Researcher: How does a small helical protein grip a surface of strands and loops that is crowded with arginines and offers only a little hydrocarbon? That is the problem at this site on UPF0235 protein YM304_42320 from Ilumatobacter.

The target sequence, possibly a single domain, is MAASDWWSATETGITMSIRATPGAKQSAVMEVGPDHVRIRLAARAVEGQANAALVAFVAKLCGVRKSAVTIRRGETSRIKLVAVDGIDAPPPTLT

The starting 64-residue minibinder is SNYYKQINEVGFNAREAVTDKGIKQKLVKAHESIADQAEATDSIEYLRYLLEKLKAIVDEILNQ

Structure prediction before any mutation:
């Protein structure tokens, strides 16, 4: 089995390719595709609120503190690269 | 696929290299449009075409 297209290991954790959509009633994983994870967020379509909601949701999914989660790329778009420190693979719910 | 990851690398690299908000917005829109099309196909040949198309659009935007 080859490496996954939607996540990669780093020296301190992982990165994940995420497509994020604000405006949902509850934050949820909508789809785990071959190339990205699609997440809907319970946040208004205001960039700072949506990004904060994404960080909190990913931290919860991965069982880490919010400070371990960083939006590395794509702060102003639906297509984001999110880093999670302190784990070596995505949680089972994403596999 | 590797092509979807390469599409994102091209898009991210281009928009991160630019400080002008207007140019950056054009690059963001181009990246998102190509990525949407890439998500809609299973064809490796079409994914390669989309990657090259994004590179060309980026070059066009940056040479304005």
């Amino acid at each position: 089995m080859a490496a996954s297209d939607w996540w990669s290991a780093t020296e301190t954790g992982i990165t994940m390719s995420i497509r994020a959509t604000p405006g949902a009633k509850q934050s949820a994983v909508m789809e785990v595709g071959p190339d990205h994870v699609r997440i809907r967020l319970a946040a208004r379509a205001v960039e700072g609120q949506a990004n904060a909601a994404l960080v909190a949701f990913v931290a919860k999914l991965c069982g880490v503190r919010k400070s371990a989660v960083t939006i590395r790329r794509g702060e102003t778009s639906r297509i984001k690269l999110v880093a999670v420190d302190g784990i070596d693979a995505p949680p089972p719910t994403l596999t | 696929s590797n092509y979807y990851k390469q599409i994102n690398e091209v898009g991210f690299n281009a928009r991160e290299a630019v400080t002008d908000k207007g140019i950056k917005q054009k690059l963001v829109k181009a990246h998102e449009s190509i990525a949407d099309q890439a998500e809609a196909t299973d064809s490796i040949e079409y994914l390669r075409y989309l990657l090259e198309k994004l590179k060309a659009i980026v070059d066009e935007i940056l040479n304005q």

Modeller: The binder meets that surface mainly with its first two helices. Every structure and outcome here is a computed prediction, with no experiment behind it. Each candidate is compared with the parent sequence, meaning the best design so far.

Researcher: Take Ala17 to Ser in helix 1 and Ala38 to Phe in helix 2. Neither alanine has a steady target contact.

Modeller: This candidate is a far better predicted binder and becomes the parent sequence. Phe38 rests against target Asp35, while Ser17 has no partner. Binder Val28 and Ala35 gain contacts with target Ser77 and Ile79, though Glu39 loses its bonds to target Arg19 and His36. The helices may sit more snugly, but neither replacement can be credited alone.

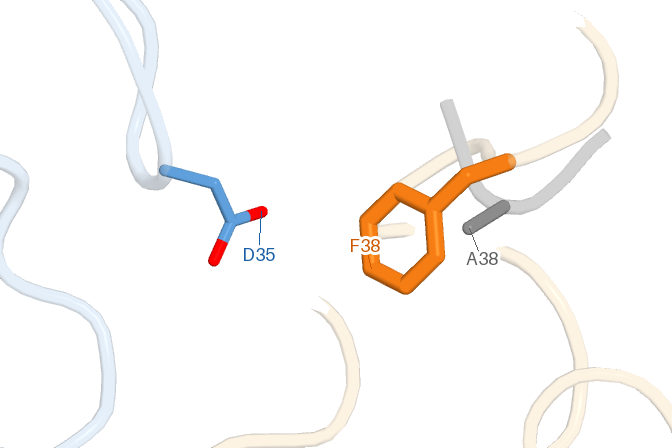
Ala38 to Phe beside target Asp35, with the old side chain gray, the new one orange and target residues blue. Throughout, dashed lines are the polar contacts of just the one model drawn; the text follows the consensus of the predictions, so the two can differ.

Researcher: What about Asn13 to Asp with Ala35 to Glu? Asn13 hydrogen-bonds to target Arg73, and Ala35 lies against target Ile79.

Modeller: It underperforms in silico. Asp13 forms a salt bridge with target Arg73 and Glu35 with target Arg19, but binder Glu9 loses its own bridge to that Arg73. The added acids may simply compete for arginines that already have partners.

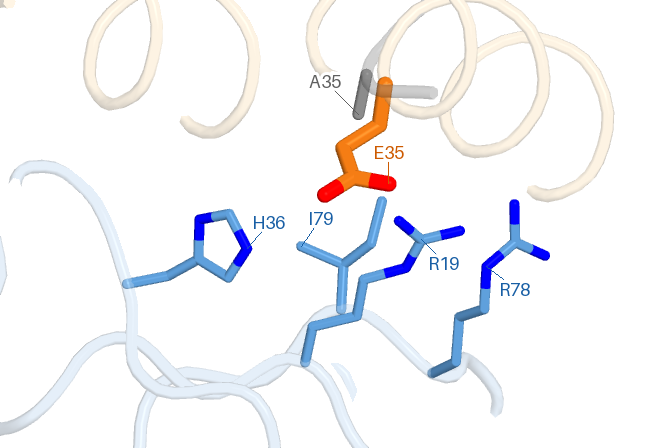
Ala35 to Glu among target Arg19, His36, Arg78 and Ile79.

Researcher: And Glu32 to Arg with Phe38 to Met? Glu32 hydrogen-bonds to target Ser77 and the Arg78 backbone, pairs with that arginine's charge and lies against Ile79. Phe38 touches target Asp35.

Modeller: Predicted binding diminishes sharply, and no reliable bound arrangement emerges. A positive charge facing target Arg78 is the likelier cause, though Met38 may contribute.

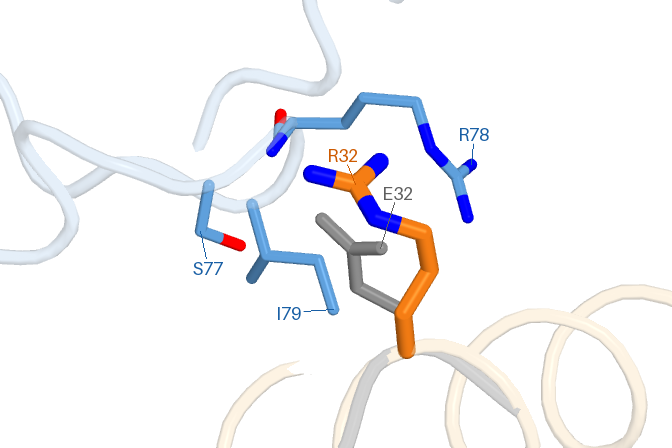
Glu32 to Arg, overlaid on the parent's pose, near target Ser77, Arg78 and Ile79.

Researcher: How about Asn2 to Ser in the opening loop and Arg15 to Thr in helix 1? Asn2 has no steady contact, and Arg15 only grazes target Gly74, Ser77 and Ile79.

Modeller: The pair outperforms in silico and is carried forward. Ser2 brushes target Asp5, Thr15 stays clear, and binder Glu39 regains its bonds to target Arg19 and His36. Removing a positive charge near so many arginines plausibly helps.

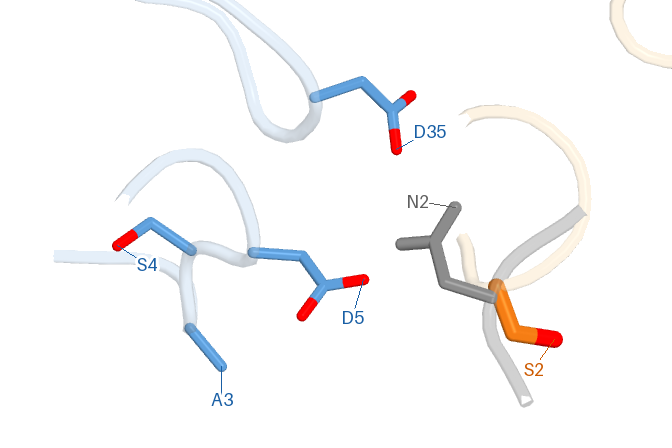
Asn2 to Ser near target Ala3, Ser4, Asp5 and Asp35.

Researcher: Consider Phe12 to Met with Phe38 to Ala. Phe12 nestles against target Arg73, Gly74, Ile79 and Lys80, and Phe38 against target Asp35.

Modeller: That is a poorer predicted binder. Met12 keeps its neighbours except target Gly74, and Ala38 no longer reaches the target. A flexible chain probably fills the space at 12 less well than a flat ring, though the two losses cannot be separated.

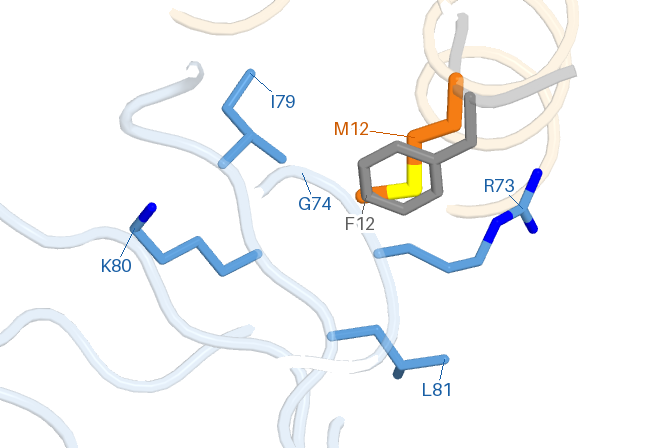
Phe12 to Met against target Arg73, Gly74, Ile79, Lys80 and Leu81.

Researcher: What of Lys5 to Arg with Glu9 to Met? These helix 1 residues form salt bridges with target Asp5 and Arg73, respectively.

Modeller: The candidate underperforms badly in silico, with no dependable placement on the target. Arginine keeps lysine's charge whereas methionine discards glutamate's, so I suspect position 9 more.

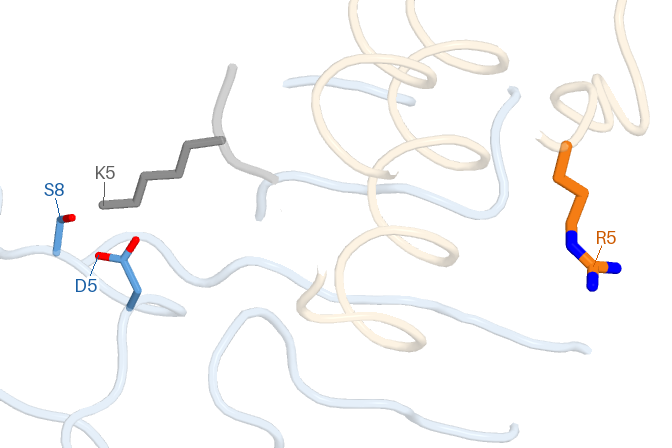
Lys5 to Arg, overlaid on the parent's pose, near target Asp5 and Ser8.

Researcher: And Glu32 to Gln with Ala35 to Met? Glu32 engages target Ser77, Arg78 and Ile79, and Ala35 touches the same isoleucine.

Modeller: This is a much poorer predicted binder, and its position is uncertain. Glutamine can hydrogen-bond but cannot balance the charge of target Arg78. Methionine may also crowd a spot that suits alanine.

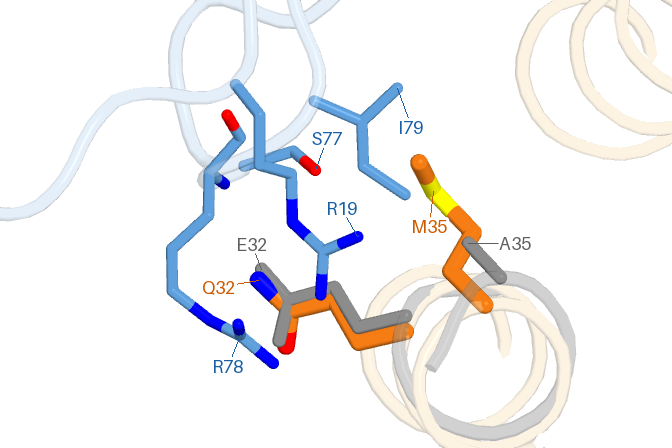
Glu32 to Gln and Ala35 to Met, overlaid on the parent's pose, near target Arg19, Ser77, Arg78 and Ile79.

Researcher: Helix 3 gets Tyr46 to Glu and Leu47 to Lys. Neither original residue has a steady target contact.

Modeller: These replacements are predicted to boost binding, and they join the parent sequence. Neither reaches the target, and Phe38 loosens from target Asp35, so contacts do not explain the gain. Charged side chains may suit the binder's own surface better.

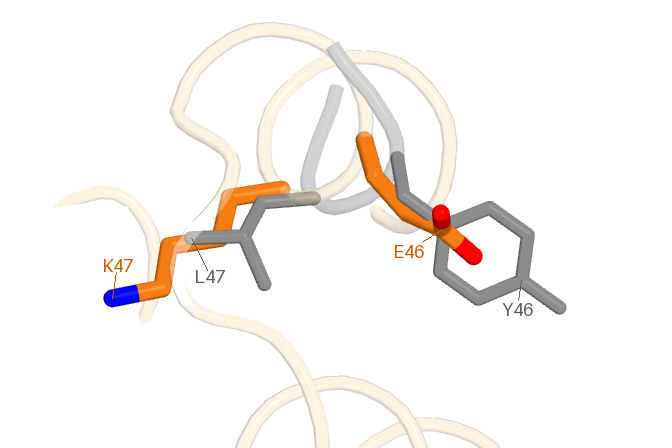
Tyr46 to Glu and Leu47 to Lys, with no target residue near enough to show.

Researcher: What about Phe12 to Met with Val28 to Leu? The ring sits against target Arg73, Gly74, Ile79 and Lys80, and helix 2's Val28 against target Ser77.

Modeller: It underperforms by a wide margin in silico. Met12 again misses target Gly74, and Leu28 merely skims target Thr76 and Ser77. Both candidates with Met12 decline, which suggests the ring matters, and leucine may fit this loop less neatly than valine.

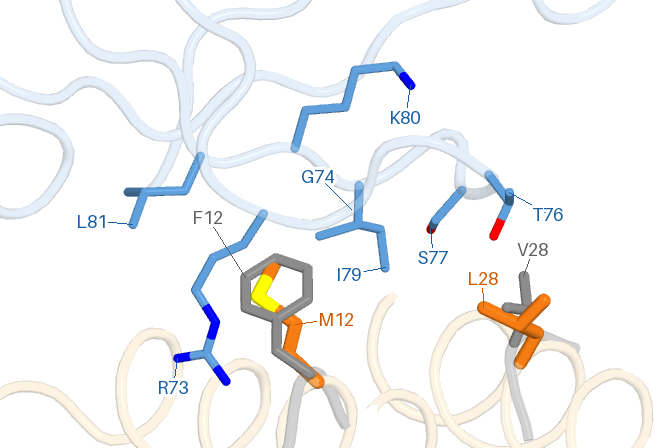
Phe12 to Met and Val28 to Leu near target Arg73, Gly74, Thr76, Ser77 and Ile79.

Researcher: Then Tyr4 to Phe with Glu32 to Lys? Tyr4 leans on target Asp35 and His36, and Glu32 bonds to target Ser77 and Arg78.

Modeller: Predicted binding diminishes greatly, leaving no trustworthy arrangement. Lysine probably repels target Arg78, which would obscure any effect of losing the tyrosine hydroxyl.

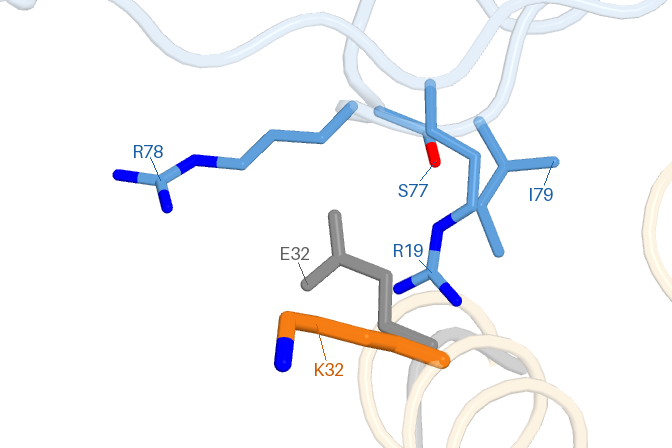
Glu32 to Lys near target Arg19, Ser77, Arg78 and Ile79.

Researcher: How does Phe38 to Val fare with Leu54 to Phe? Phe38 now only brushes target Asp35, and Leu54 in helix 3 has no steady contact.

Modeller: It performs about the same in silico, so the parent sequence stays. Neither new residue contacts the target, suggesting the ring at 38 is dispensable here. Binder Glu32 and Asp36 lose their bridges to target Arg78, while Tyr4 gains a hydrogen bond to target His36. The contacts do not readily explain the tie.

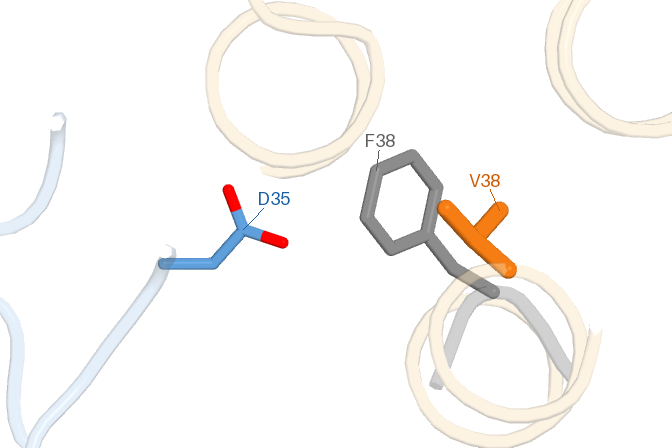
Phe38 to Val beside target Asp35.

Researcher: And Glu9 to Arg with Val28 to Tyr? Glu9 pairs with target Arg73, and Val28 touches target Ser77.

Modeller: The result is a far poorer predicted binder. Tyr28 still meets target Ser77, but Arg9 finds no partner, and binder Glu32 and Asp36 lose their bridges to target Arg78. Repulsion at 9 or bulk at 28 could be displacing the helices.

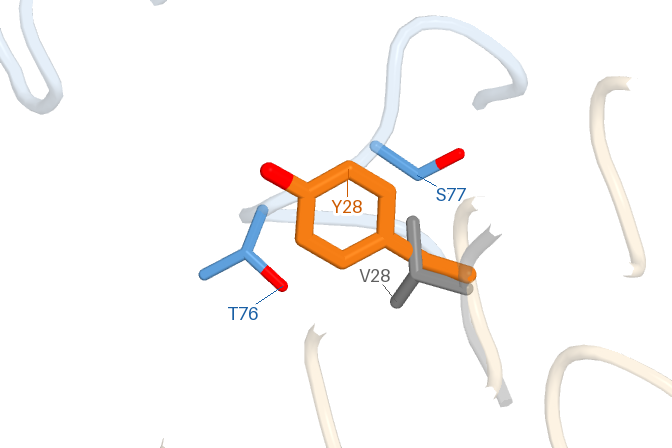
Val28 to Tyr beside target Thr76 and Ser77.

Researcher: Take Phe12 to Tyr with Glu32 to Lys. Both original residues touch target Ile79, with Phe12 also against target Arg73 and Glu32 paired with target Arg78.

Modeller: This underperforms heavily in silico, without a credible bound position. Every replacement of Glu32 accompanies such a loss, so the missing acid is the likely cause, and tyrosine at 12 cannot be judged separately.

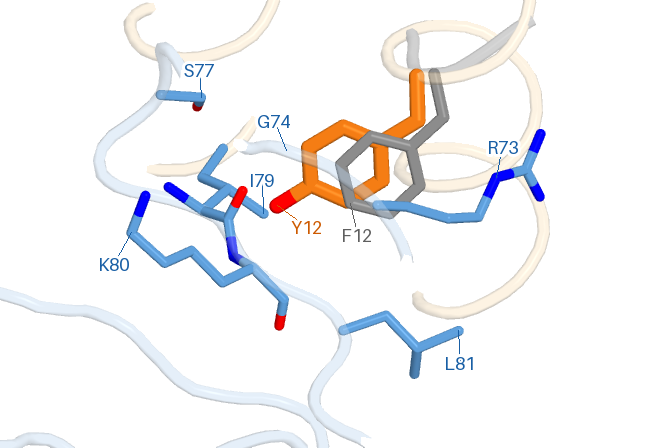
Phe12 to Tyr, overlaid on the parent's pose, near target Arg73, Gly74, Ile79 and Lys80.

Researcher: What about Lys5 to Ser with His31 to Trp? Lys5 currently hydrogen-bonds to target Ser8, and helix 2's His31 rests on target Ile79.

Modeller: They are predicted to diminish binding greatly, and the complex becomes uncertain. Serine may be too short to reach its partner, or tryptophan too large for the space beside the isoleucine.

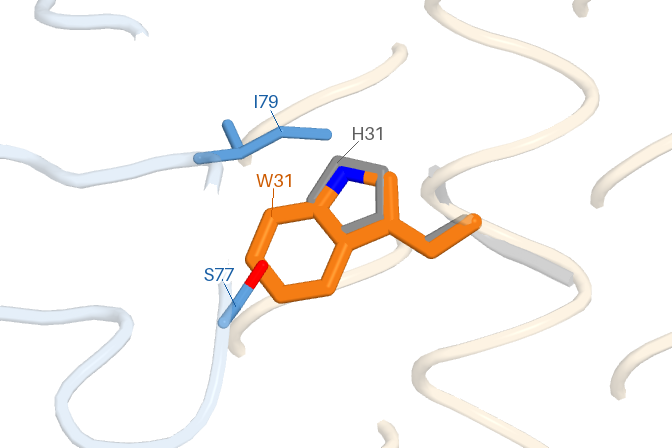
His31 to Trp, overlaid on the parent's pose, near target Ser77 and Ile79.

Researcher: And Glu16 to Gln with His31 to Asp? Glu16, in helix 1, bridges to target Arg73, while His31 covers target Ile79.

Modeller: That is a much poorer predicted binder, again with no reliable placement. Glutamine gives up a charge pair, and aspartate probably makes a poor neighbour for a nonpolar side chain.

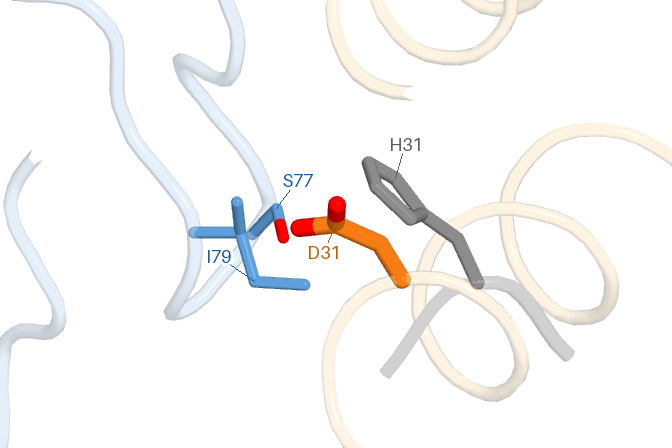
His31 to Asp, overlaid on the parent's pose, near target Ser77 and Ile79.

Researcher: Consider Asn8 to Arg with Glu16 to Lys. Asn8 grazes target Ile79, and Glu16 pairs with target Arg73.

Modeller: In silico it underperforms severely, and where it would sit is unclear. Both replacements bring positive charge to an arginine-rich surface, so repulsion is a reasonable inference.

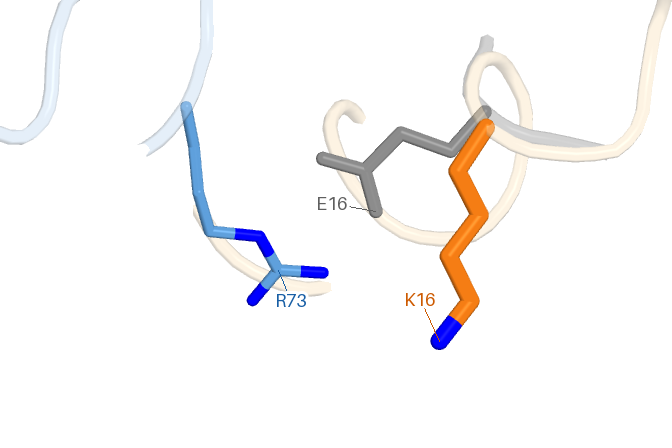
Glu16 to Lys, overlaid on the parent's pose, beside target Arg73.

Researcher: How about Phe12 to Glu with Phe38 to Arg? Phe12 lies among target Arg73, Gly74, Ile79 and Lys80, and Phe38 skims target Asp35.

Modeller: Predicted binding diminishes steeply, with no convincing complex. Despite its positive neighbours, position 12 seems to need nonpolar surface that glutamate lacks. Arginine at 38 may add to the damage.

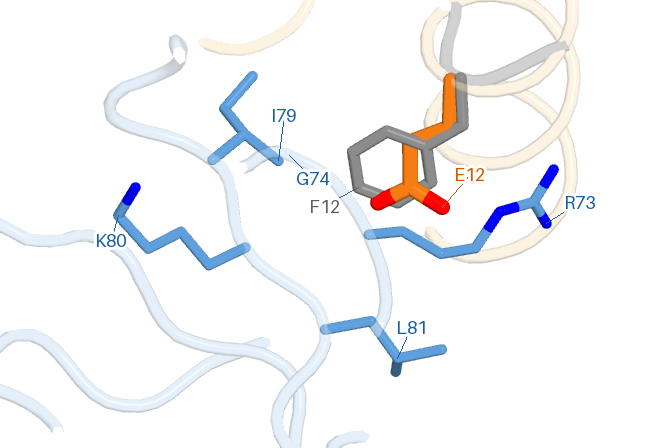
Phe12 to Glu, overlaid on the parent's pose, near target Arg73, Gly74, Ile79 and Lys80.

Researcher: And Ser2 to Met with Glu16 to Asp? Ser2 now has no steady contact, and Glu16 bridges to target Arg73.

Modeller: Predicted binding is essentially unchanged, so the parent sequence stands. Met2 brushes target Asp5, and Asp16 keeps the salt bridge. Charge appears to matter more than length at 16.

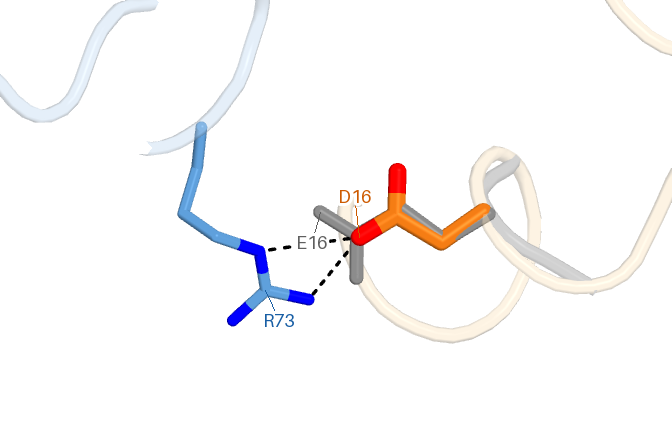
Glu16 to Asp beside target Arg73.

Researcher: What about Glu9 to Gln with Glu16 to Trp? Both glutamates pair with target Arg73.

Modeller: This candidate is a far poorer predicted binder. Trp16 lies against the arginine, but Gln9 has no partner and binder Asn13 loses its hydrogen bond there. Packing apparently cannot substitute for the charge pairs.

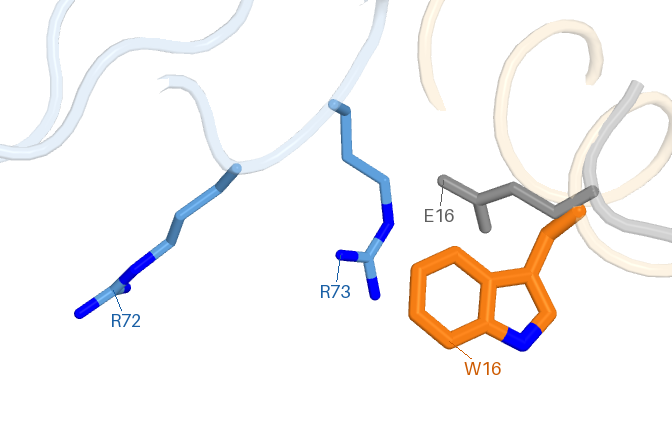
Glu16 to Trp beside target Arg72 and Arg73.

Researcher: Which design comes out best overall?

Modeller: The one carrying Ser2, Thr15, Ser17, Phe38, Glu46 and Lys47. It is a far better predicted binder than the start, with a confidently modelled interface.

Its sequence is SSYYKQINEVGFNATESVTDKGIKQKLVKAHESIADQFEATDSIEEKRYLLEKLKAIVDEILNQ

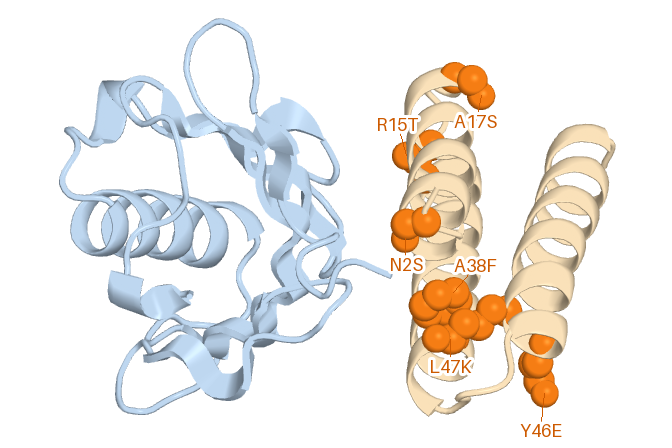
The whole final complex, with the target pale blue, the binder pale orange and side chains that differ from the start as orange spheres.

Researcher: So what does this target want from a binder?

Modeller: The predictions favor acids facing its arginines, around a small nonpolar centre. Binder Glu9 and Glu16 flank target Arg73, supported by Asn13, and Asp also serves at 16. Binder Glu32 holds the target's Ser77 and Arg78 loop, Asp36 pairs with target Arg19 and Arg78, and Glu39 with target Arg19 and Arg38. Around target Ile79, they favor Phe12, His31 and a small Ala35, with compact Val28 on target Ser77. Binder Tyr4 and Lys5 make the edge contacts, while position 38 appears more forgiving.

Because replacements come in pairs, these individual roles remain inferences. On that footing, the predictions argue against neutralizing or reversing the charge at 9, 16 or 32, trading the ring at 12 for a flexible or charged chain, adding bulk at 28 or 31, and crowding extra acids onto arginines that are already paired.